Client: What is the target, and which part of it are we looking at?

Consultant: It is CcmK4, a carboxysome shell protein from Synechocystis. The site takes in a helix, the loop after it and neighbouring strands. All the structures and binding effects we discuss are computed, and none is measured.

Client: Here are the sequences, with the binder an antibody Fv.

Target: SAQSAVGSIETIGFPGILAAADAMVKAGRITIVGYIRAGSARFTLNIRGDVQEVKTAMAAGIDAINRTEGADVKTWVIIPRPHENVVAVLPIDFSPEVEPFREAAEGLNRR

Starting VH and VL: VH: QVQLVQSGAEVKKPGASVKVSCKAFGYTFDQYAMHWVRQAPGQGLEWVGWIIPEFGATNYAQKFQGRVTMTRDTSISTAYMELSRLRSDDTAVYYCARTLQGPYQGLIWGQGTMVTVSS VL: DIQMTQSPSSVSASVGDRVTIACRASESIDDDLNWYQQRPGKAPQLLIYAADNLASGVPSRFSGSGSGTDFTLTINSLQPEDFATYYCQQYGLKQWTFGGGTKLEIK

This is the structural model for those sequences.
């Protein structure tokens, strides 16, 4: 099966990260695997999925942030095939809580 | 090694459009936002906007909204800025500049493109 | 938009002097502020990022300070190559803005 890419985006403001998260899951077959709250109202959102789906979702998330008053995109990265050591240490892996959404995102249209 | 090379100077009449190019060398073009900044003769710096080449997403300064279009061709690592309905006060040097994607890298600026708008 | 006000607009100083340039934001930008140096006929170059971090290769006589709305750039012992125009620039929200510039001239 296809390896799961990781997308990470940092934004200003909770309304921005909320809008980005919702737009991403609606636009691409990806799973949100976590977020990091940093100081100065910065939030980082981490998503996983096929590389093209992550790219599509990231584009939608950036667009949603740009339309959100008071929000801003600070930085982003897409890594198509993160090394297993990186996944083991950084908070970018699937957890039991998100596994049901992984299965739905991978197009298992079984309900 | 990292370098941004811009297209040559342009002379335009009011009402025309201009398209400036910025070719990137020495880095992965898609991974960094590209900014455009202009400077009228004897004046300060004015931000025009940015484009994220990976996605084509753009953010334009309010002053230029509706007159500027930023695009890119990732196959040749080139960003473009097009400004329409030119006025004499659009005369300026236009710079492309790669922004930082981390706190420790400096910006890389192109050499600038002089755009002159005169009747 | 967040407006950036620089002062003074110009300053005359001698080699060896200490010079301080101020920059004020119209609303808080935390530490999302850069300082640039521009020599005549050249593109700007980054001096300071995130208010107080020296960019790579920048001499230690340059320093930045401040957070929120009030920021300063200090040059502790002016050298001949420091006579240039200095700009602050905020990146705290979507619409990036530059200060009006401070021209540093030899006395």
């Amino acid at each position: 099966s296809a390896q799961s890419a990781v997308g990470s985006i940092e934004t200003i403001g909770f309304p921005g990260i909320l809008a980005a998260a919702d737009a991403m899951v609606k636009a691409g077959r990806i799973t949100i695997v976590g977020y990091i709250r940093a100081g100065s109202a910065r939030f980082t959102l981490n998503i996983r999925g096929d590389v093209q789906e992550v790219k599509t979702a990231m584009a939608a998330g950036i667009d949603a942030i740009n339309r959100t008053e008071g929000a801003d995109v600070k930085t982003w990265v897409i890594i198509p095939r993160p090394h297993e050591n990186v996944v083991a240490v950084l908070p970018i892996d699937f957890s039991p809580e998100v596994e049901p959404f992984r299965e739905a995102a991978e197009g298992l249209n079984r309900r | 090694q990292v370098q941004l090379v811009q297209s040559g100077a342009e002379v335009k009449k009011p009402g025309a459009s201009v398209k400036v190019s910025c070719k990137a060398f020495g880095y992965t073009f898609d991974q960094y936002a590209m900014h455009w900044v202009r400077q009228a003769p004897g004046q300060g710096l004015e931000w025009v906007g940015w484009i994220i080449p990976e996605f084509g997403a753009t953010n334009y300064a309010q002053k230029f909204q509706g007159r500027v279009t930023m695009t890119r061709d990732t196959s040749i690592s080139t960003a473009y800025m097009e400004l329409s309905r030119l006025r004499s006060d659009d005369t300026a040097v236009y710079y492309c500049a790669r922004t930082l994607q981390g706190p420790y890298q400096g910006l890389i600026w192109g050499q600038g493109t002089m755009v002159t708008v005169s009747s | 938009d967040i407006q950036m006000t620089q002062s003074p607009s110009s300053v005359s100083a001698s080699v060896g002097d200490r010079v301080t340039i101020a920059c004020r934001a119209s609303e808080s930008i935390d530490d999302d502020l850069n300082w640039y140096q521009q020599r005549p006929g050249k593109a700007p170059q980054l001096l300071i990022y995130a208010a107080d971090n020296l960019a790579s290769g920048v001499p230690s006589r340059f320093s930045g300070s401040g957070s929120g709305t009030d920021f300063t750039l200090t040059i502790n012992s002016l050298q001949p190559e420091d006579f240039a125009t200095y700009y602050c620039q905020q990146y705290g929200l979507k619409q990036w803005t530059f200060g009006g510039g401070t021209k540093l001239e030899i006395k």

Numbering runs sequentially along each chain, and binder residues are marked VH or VL. What does VH W50L + VH F55D + VL L93K do?

Consultant: It underperforms the starting design in silico. Two aromatic rings leave CDR-H2, and charges enter there and in CDR-L3. Neither design has a reliable placement on the target, so contacts cannot explain the drop.

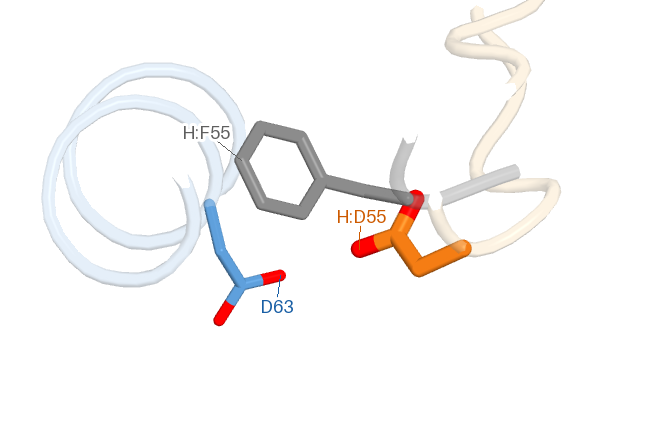
VH F55D near target Asp63, with the old binder laid onto the new pose, the old side chain gray, the new one orange and target residues blue. Dashes in these pictures mark polar contacts in a single prediction; the text goes by what most predictions agree on, which may be fewer bonds.

Client: And VH Q31E + VL D30T + VL K94M?

Consultant: Predicted affinity is lower than at the start. CDR-H1 gains an acid, CDR-L1 loses one, and CDR-L3 trades a positive charge for a hydrophobic side chain. The pose remains too uncertain to blame any one replacement.

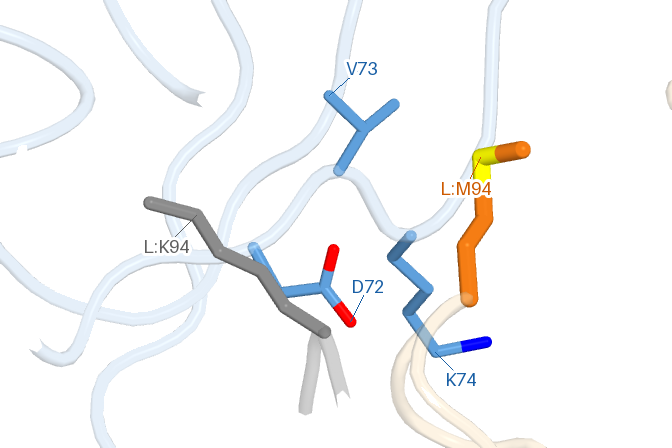
VL K94M near target Asp72, Val73 and Lys74, with the old binder laid onto the new pose.

Client: What about VH G102S alone?

Consultant: By the model, it is less likely to bind than the starting design. Serine may restrict a CDR-H3 shape that glycine allows, though there is no dependable pose to support that inference.

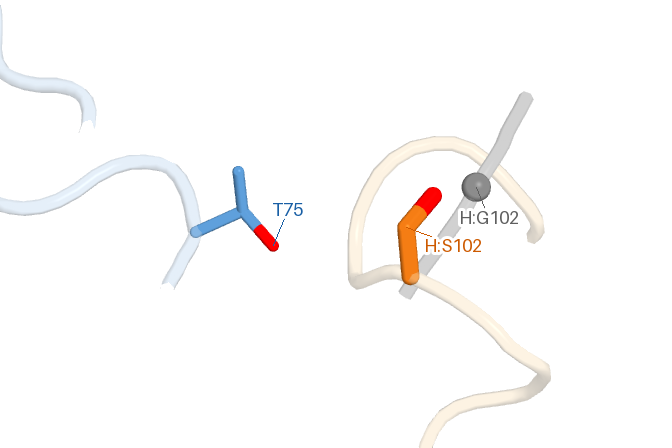
VH G102S with target Thr75.

Client: How does VH Q101A + VL D32E + VL L93S fare?

Consultant: It is about level with the start in silico. It trims a CDR-H3 side chain, lengthens a CDR-L1 acid and makes CDR-L3 more polar, without settling onto the target.

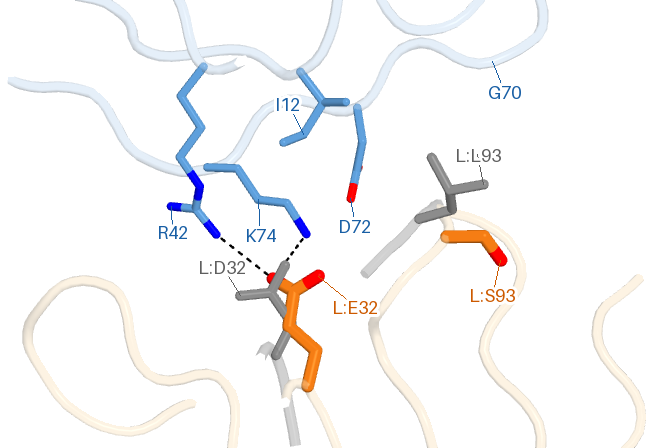
VL D32E + VL L93S with target Arg42, Asp72 and Lys74.

Client: And VH Q31D + VL D30S + VL D32E + VL L93N?

Consultant: Predicted affinity is essentially unchanged. An acid is added in CDR-H1, another removed and a third lengthened in CDR-L1, while a CDR-L3 leucine becomes an amide. No trustworthy contacts emerge.

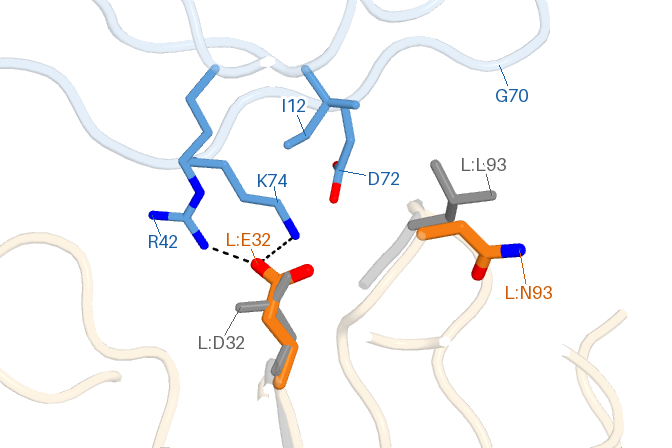
VL D32E + VL L93N with target Arg42, Asp72 and Lys74.

Client: What comes of VH Q31N + VH Y104G + VL D32E?

Consultant: It is about as likely to bind as the start, by the model. The largest chemical change removes a ring from CDR-H3, but the placement is still unresolved.

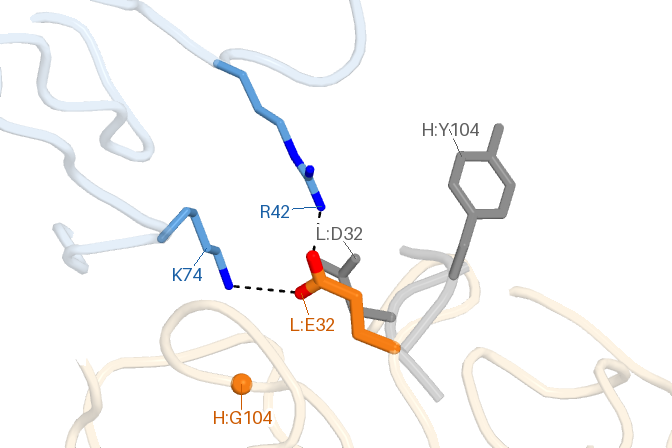
VL D32E + VH Y104G with target Arg42 and Lys74.

Client: And VH I52K + VH E54W + VL D30S + VL L93E?

Consultant: This variant underperforms in silico, so the start remains the best design so far. CDR-H2 becomes bulkier and more positive, while VL loses one acid and gains another. Without a credible pose, the cause stays open.

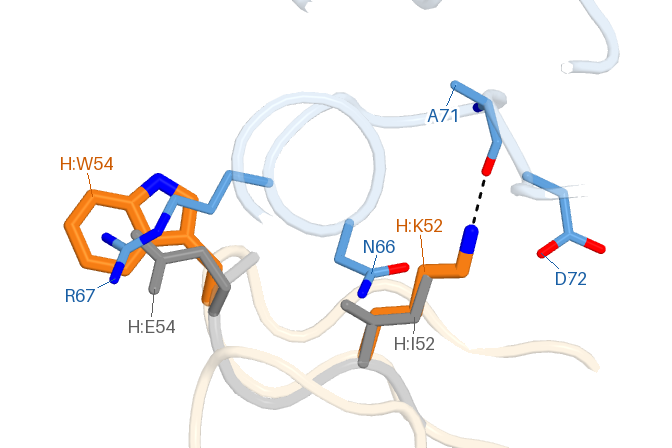
VH I52K + VH E54W near target Asn66, Arg67, Ala71 and Asp72, with the old binder laid onto the new pose.

Client: What about VH E54I + VL D30S + VL D32E + VL W96R?

Consultant: Predicted affinity is higher, and this becomes the best design so far. A defined pose now appears. VL Arg96 in CDR-L3 forms a salt bridge with target Asp72, and VL Glu32 in CDR-L1 pairs with target Arg42 and Lys74. VH Ile54 in CDR-H2 rests against target Lys55, while VL Ser30 makes no lasting contact.

Matching the charges on these strands plausibly helps. Both CDR-L1 replacements appeared earlier without a gain, which points toward VL W96R, VH E54I or the combination, but none is isolated.

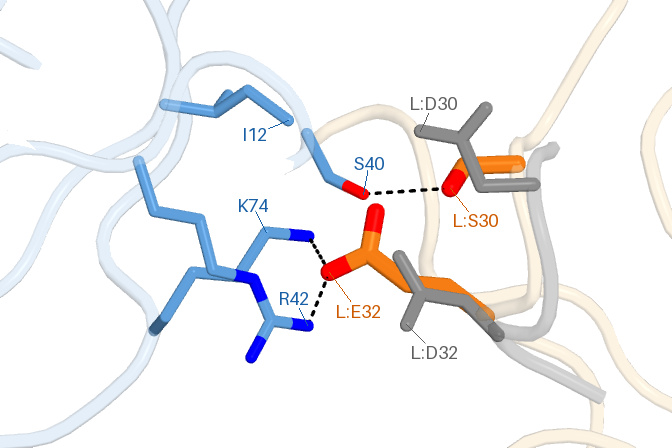
VL D32E + VL D30S with target Ile12, Ser40, Arg42 and Lys74.

Client: Building on that, what does VH Q31N + VH A57S + VL G92A do?

Consultant: It slightly outperforms that design in silico, and all three replacements carry forward. VH Ser57 keeps alanine's contact with target Ile62 and adds a hydrogen bond to Asp63 on the same helix. VL Ala92 makes a backbone hydrogen bond to target Lys74, which glycine only grazed. VH residue 31 brushes target Trp76 before and after. Either new bond could contribute.

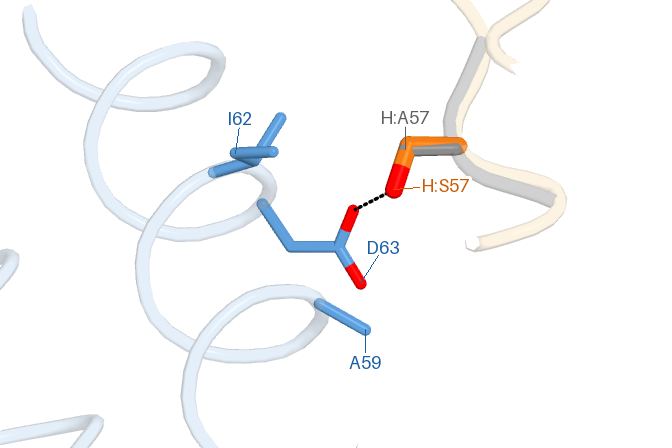
VH A57S with target Ala59, Ile62 and Asp63.

Client: And VH P103L alone?

Consultant: The model finds it more likely to bind, so it is kept. Proline at this CDR-H3 position had no stable contact. Leucine lies against target Val73 and Trp76 and forms a backbone-to-backbone hydrogen bond with target Lys74. The gain belongs to this replacement, probably because leucine offers both a hydrophobic side chain and a backbone suited to pairing with a strand. Proline is constrained and lacks the amide hydrogen.

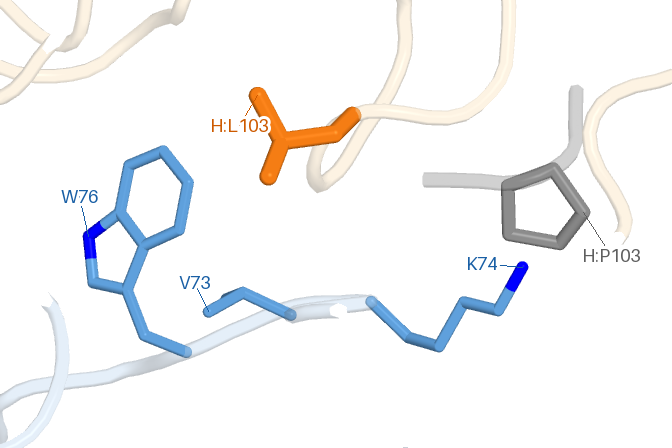
VH P103L near target Val73, Lys74 and Trp76, with the old binder laid onto the new pose.

Client: How about VH T58L + VL L93S + VL K94T?

Consultant: Predicted affinity hardly moves, and the variant is set aside. VH residue 58 bonds to target Asn66 through its backbone, which leucine preserves, and VL residue 93 stays peripheral. VL Lys94 reached the backbone of target Ile65, Asn66 and Thr68, whereas the shorter threonine bonds to target Asp72 and the Ala71 backbone. VH Asn59 also gains a hydrogen bond to target Asn66, so gains may offset losses.

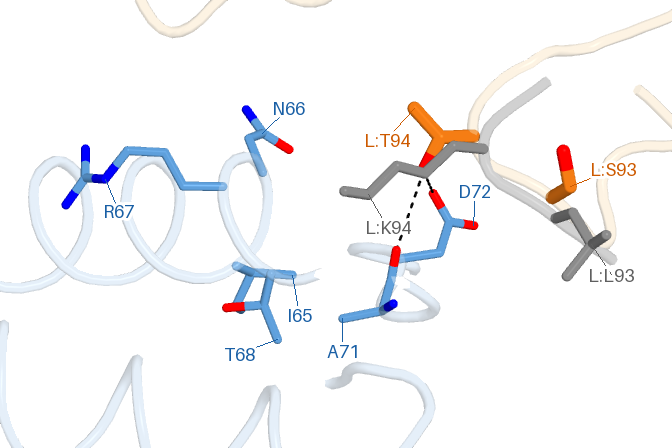
VL K94T + VL L93S with target Ile65, Asn66, Thr68, Ala71 and Asp72.

Client: And VH A33F + VH I54D + VH F55W + VL A92D?

Consultant: It is far less likely to bind, by the model, and the defined pose is lost. Previously VH Ala33 met target Trp76, VH Ile54 met target Lys55, and VH Phe55 nestled between the target's helix and its Trp76 and Ile78. VL Ala92 bonded to target Lys74. Larger rings may crowd this surface, and new acids may be costly to bury, but the effects cannot be separated.

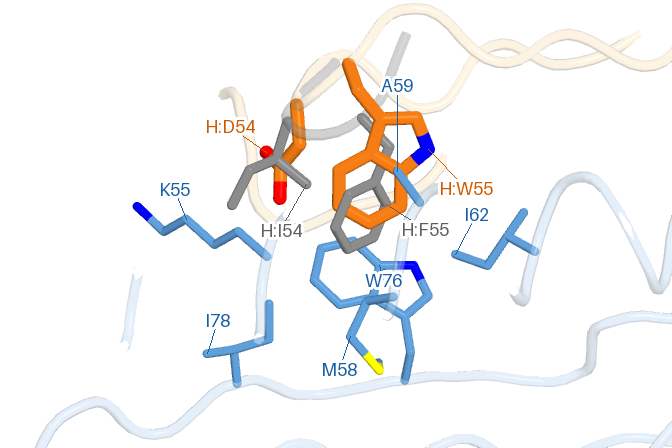
VH F55W + VH I54D with target Lys55, Met58, Ile62, Trp76 and Ile78.

Client: What does VH Q101K + VH Y104S + VL L93S give?

Consultant: Slightly higher predicted affinity, making it the best design so far. VH Tyr104 had a hydrogen bond to target Glu10 and leaned on target Lys74, and serine gives up both. VH Lys101 loses glutamine's faint touch on target Thr75, and VL Ser93 only skims target Asp72. These contacts do not explain the gain.

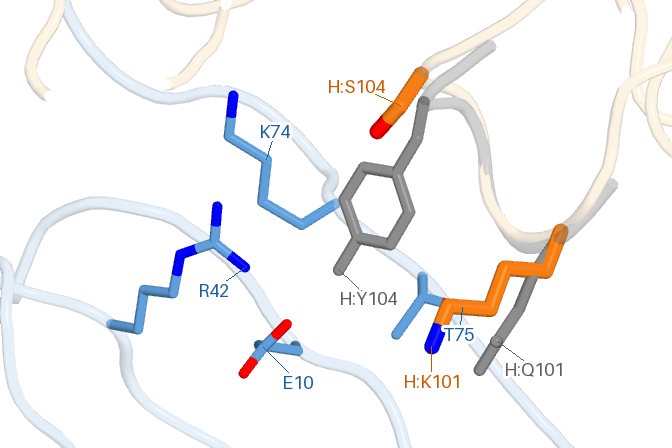
VH Y104S + VH Q101K with target Glu10, Arg42, Lys74 and Thr75.

Client: And VH F55V alone?

Consultant: It performs about the same in silico, so phenylalanine stays. The ring contacts target Lys55, Met58, Ala59, Ile62, Trp76 and Ile78, while valine reaches only Lys55. Neighbouring VH Ile54 picks up target Ile78, which may partly compensate. A residue with broad contacts can still be replaceable.

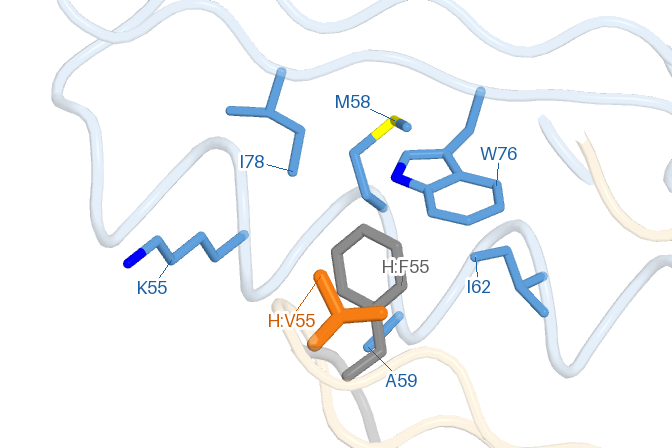
VH F55V with target Lys55, Met58, Ala59, Ile62, Trp76 and Ile78.

Client: What about VH A33M + VH L103M + VL A92D + VL S93R?

Consultant: It underperforms the best design so far in silico. VH Met103 keeps the backbone bond to target Lys74 but loses leucine's packing against target Val73 and Trp76. The other replaced positions keep their contacts, while VL Lys94 slips off target Asp72. Branched leucine may fit better than flexible methionine, though any of the four replacements could contribute.

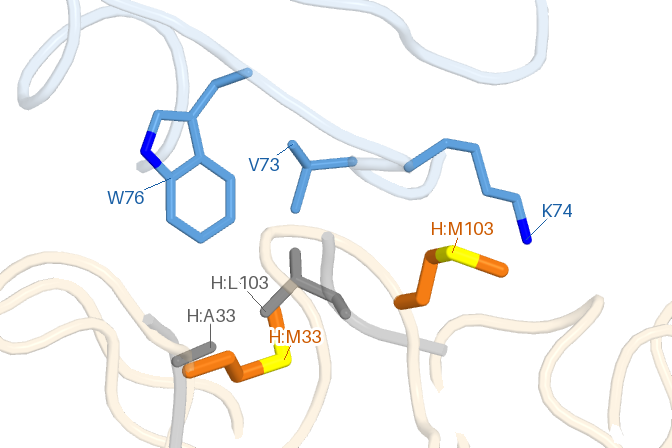
VH L103M + VH A33M with target Val73, Lys74 and Trp76.

Client: And VH S57I + VH T58A + VH G102I + VL E32F?

Consultant: Predicted affinity is much lower. VL Phe32 lies against target Ile12, Arg42 and Lys74 but cannot make glutamate's salt bridges. VH Ile102 presses on target Thr75, while adjacent VH Leu103 loses its hydrophobic contacts. VH Ile57 adds contact with target Ala59, but VH Ala58 loses the bond to target Asn66. Lost charge pairing and a disturbed CDR-H3 are plausible causes.

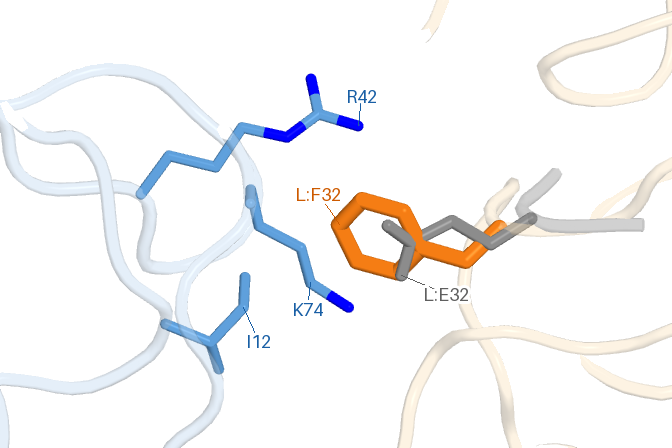
VL E32F with target Ile12, Arg42 and Lys74.

Client: How does VH S57V + VH Q105F + VL A55E compare?

Consultant: By the model it is about equally likely to bind, and it is not carried forward. VH Val57 touches target Ala59 as well as Ile62, and the other two positions make no consistent contact. VH Leu103 loses its packing and VH Thr58 its backbone bond, perhaps balanced by VH Ile52 meeting target Ile62 and VH Lys101 meeting target Trp76.

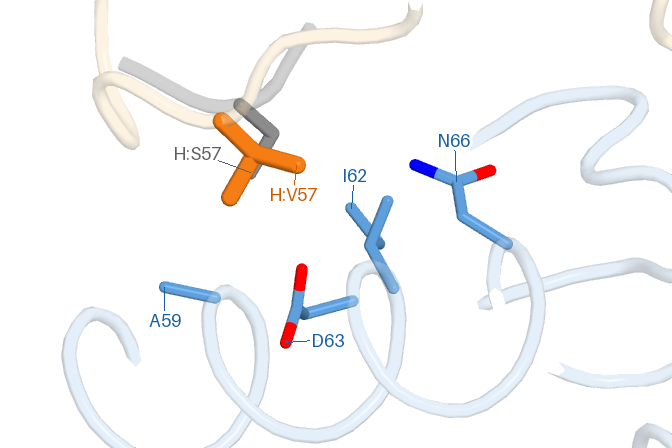
VH S57V with target Ala59, Ile62, Asp63 and Asn66.

Client: And VH S104R + VL E32D + VL A92S?

Consultant: It underperforms by a wide margin in silico. VL Asp32 retains the salt bridges and VL Ser92 the backbone bond. VH Arg104, unlike serine, pairs with target Glu10, but it also sits close to positively charged target Arg42. Elsewhere, hydrogen bonds from VH Thr58 to target Asn66 and from VL Lys94 to target Ile65 disappear, although others form. Repulsion, or strain from the shorter acid, may outweigh the new contacts.

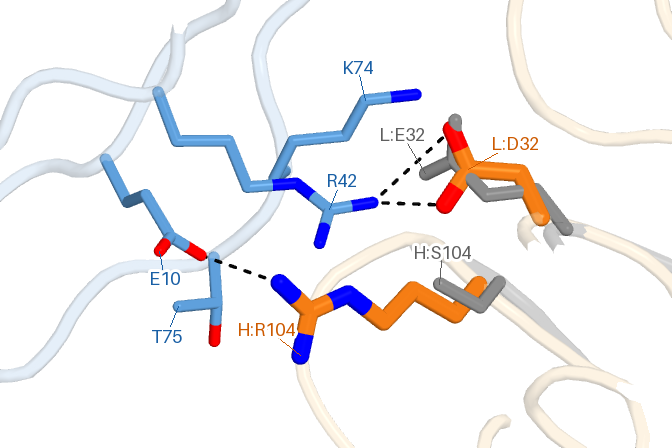
VL E32D + VH S104R with target Glu10, Arg42, Lys74 and Thr75.

Client: Which design is best overall?

Consultant: The one carrying VH Q31N + E54I + A57S + Q101K + P103L + Y104S and VL D30S + D32E + G92A + L93S + W96R. Its predicted affinity is far higher than the start's, and its interface is modelled with moderate confidence.

Final VH and VL: VH: QVQLVQSGAEVKKPGASVKVSCKAFGYTFDNYAMHWVRQAPGQGLEWVGWIIPIFGSTNYAQKFQGRVTMTRDTSISTAYMELSRLRSDDTAVYYCARTLKGLSQGLIWGQGTMVTVSS VL: DIQMTQSPSSVSASVGDRVTIACRASESISDELNWYQQRPGKAPQLLIYAADNLASGVPSRFSGSGSGTDFTLTINSLQPEDFATYYCQQYASKQRTFGGGTKLEIK

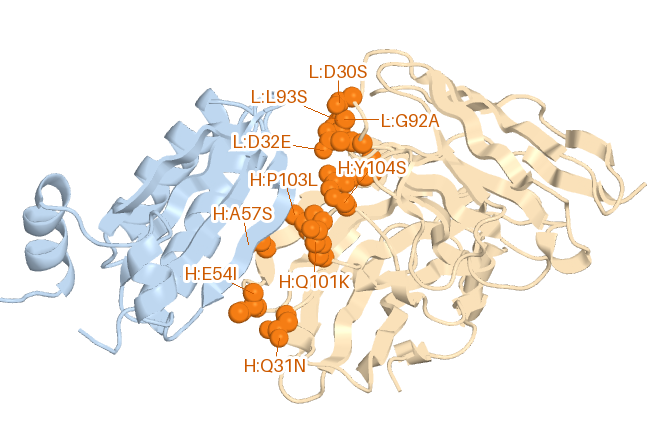
The whole final complex, with the target pale blue, the binder pale orange and side chains that differ from the start as orange spheres.

Client: So what does this target want from a binder?

Consultant: The predictions favor complementary charges along its strands: glutamate at VL 32 for target Arg42 and Lys74, and arginine at VL 96 for target Asp72. They also favor backbone hydrogen bonds to target Lys74 from VL Tyr91, VL Ala92 and VH Leu103. That leucine, beside target Val73 and Trp76, is the only gain isolated to one replacement.

Around target Trp76 and the helix, the favored design uses small VH Ala33 and Ser57 with hydrophobic VH Trp50, Ile52, Ile54 and Phe55, though valine is tolerated at VH 55. The VH Thr58 backbone and VL Lys94 supply hydrogen bonds around target Asn66.

The predictions favor keeping glycine at VH 102. More tentatively, since these replacements came in groups, they argue against phenylalanine or aspartate at VL 32, arginine at VH 104, bulk at VH 33 and an acid at VL 92.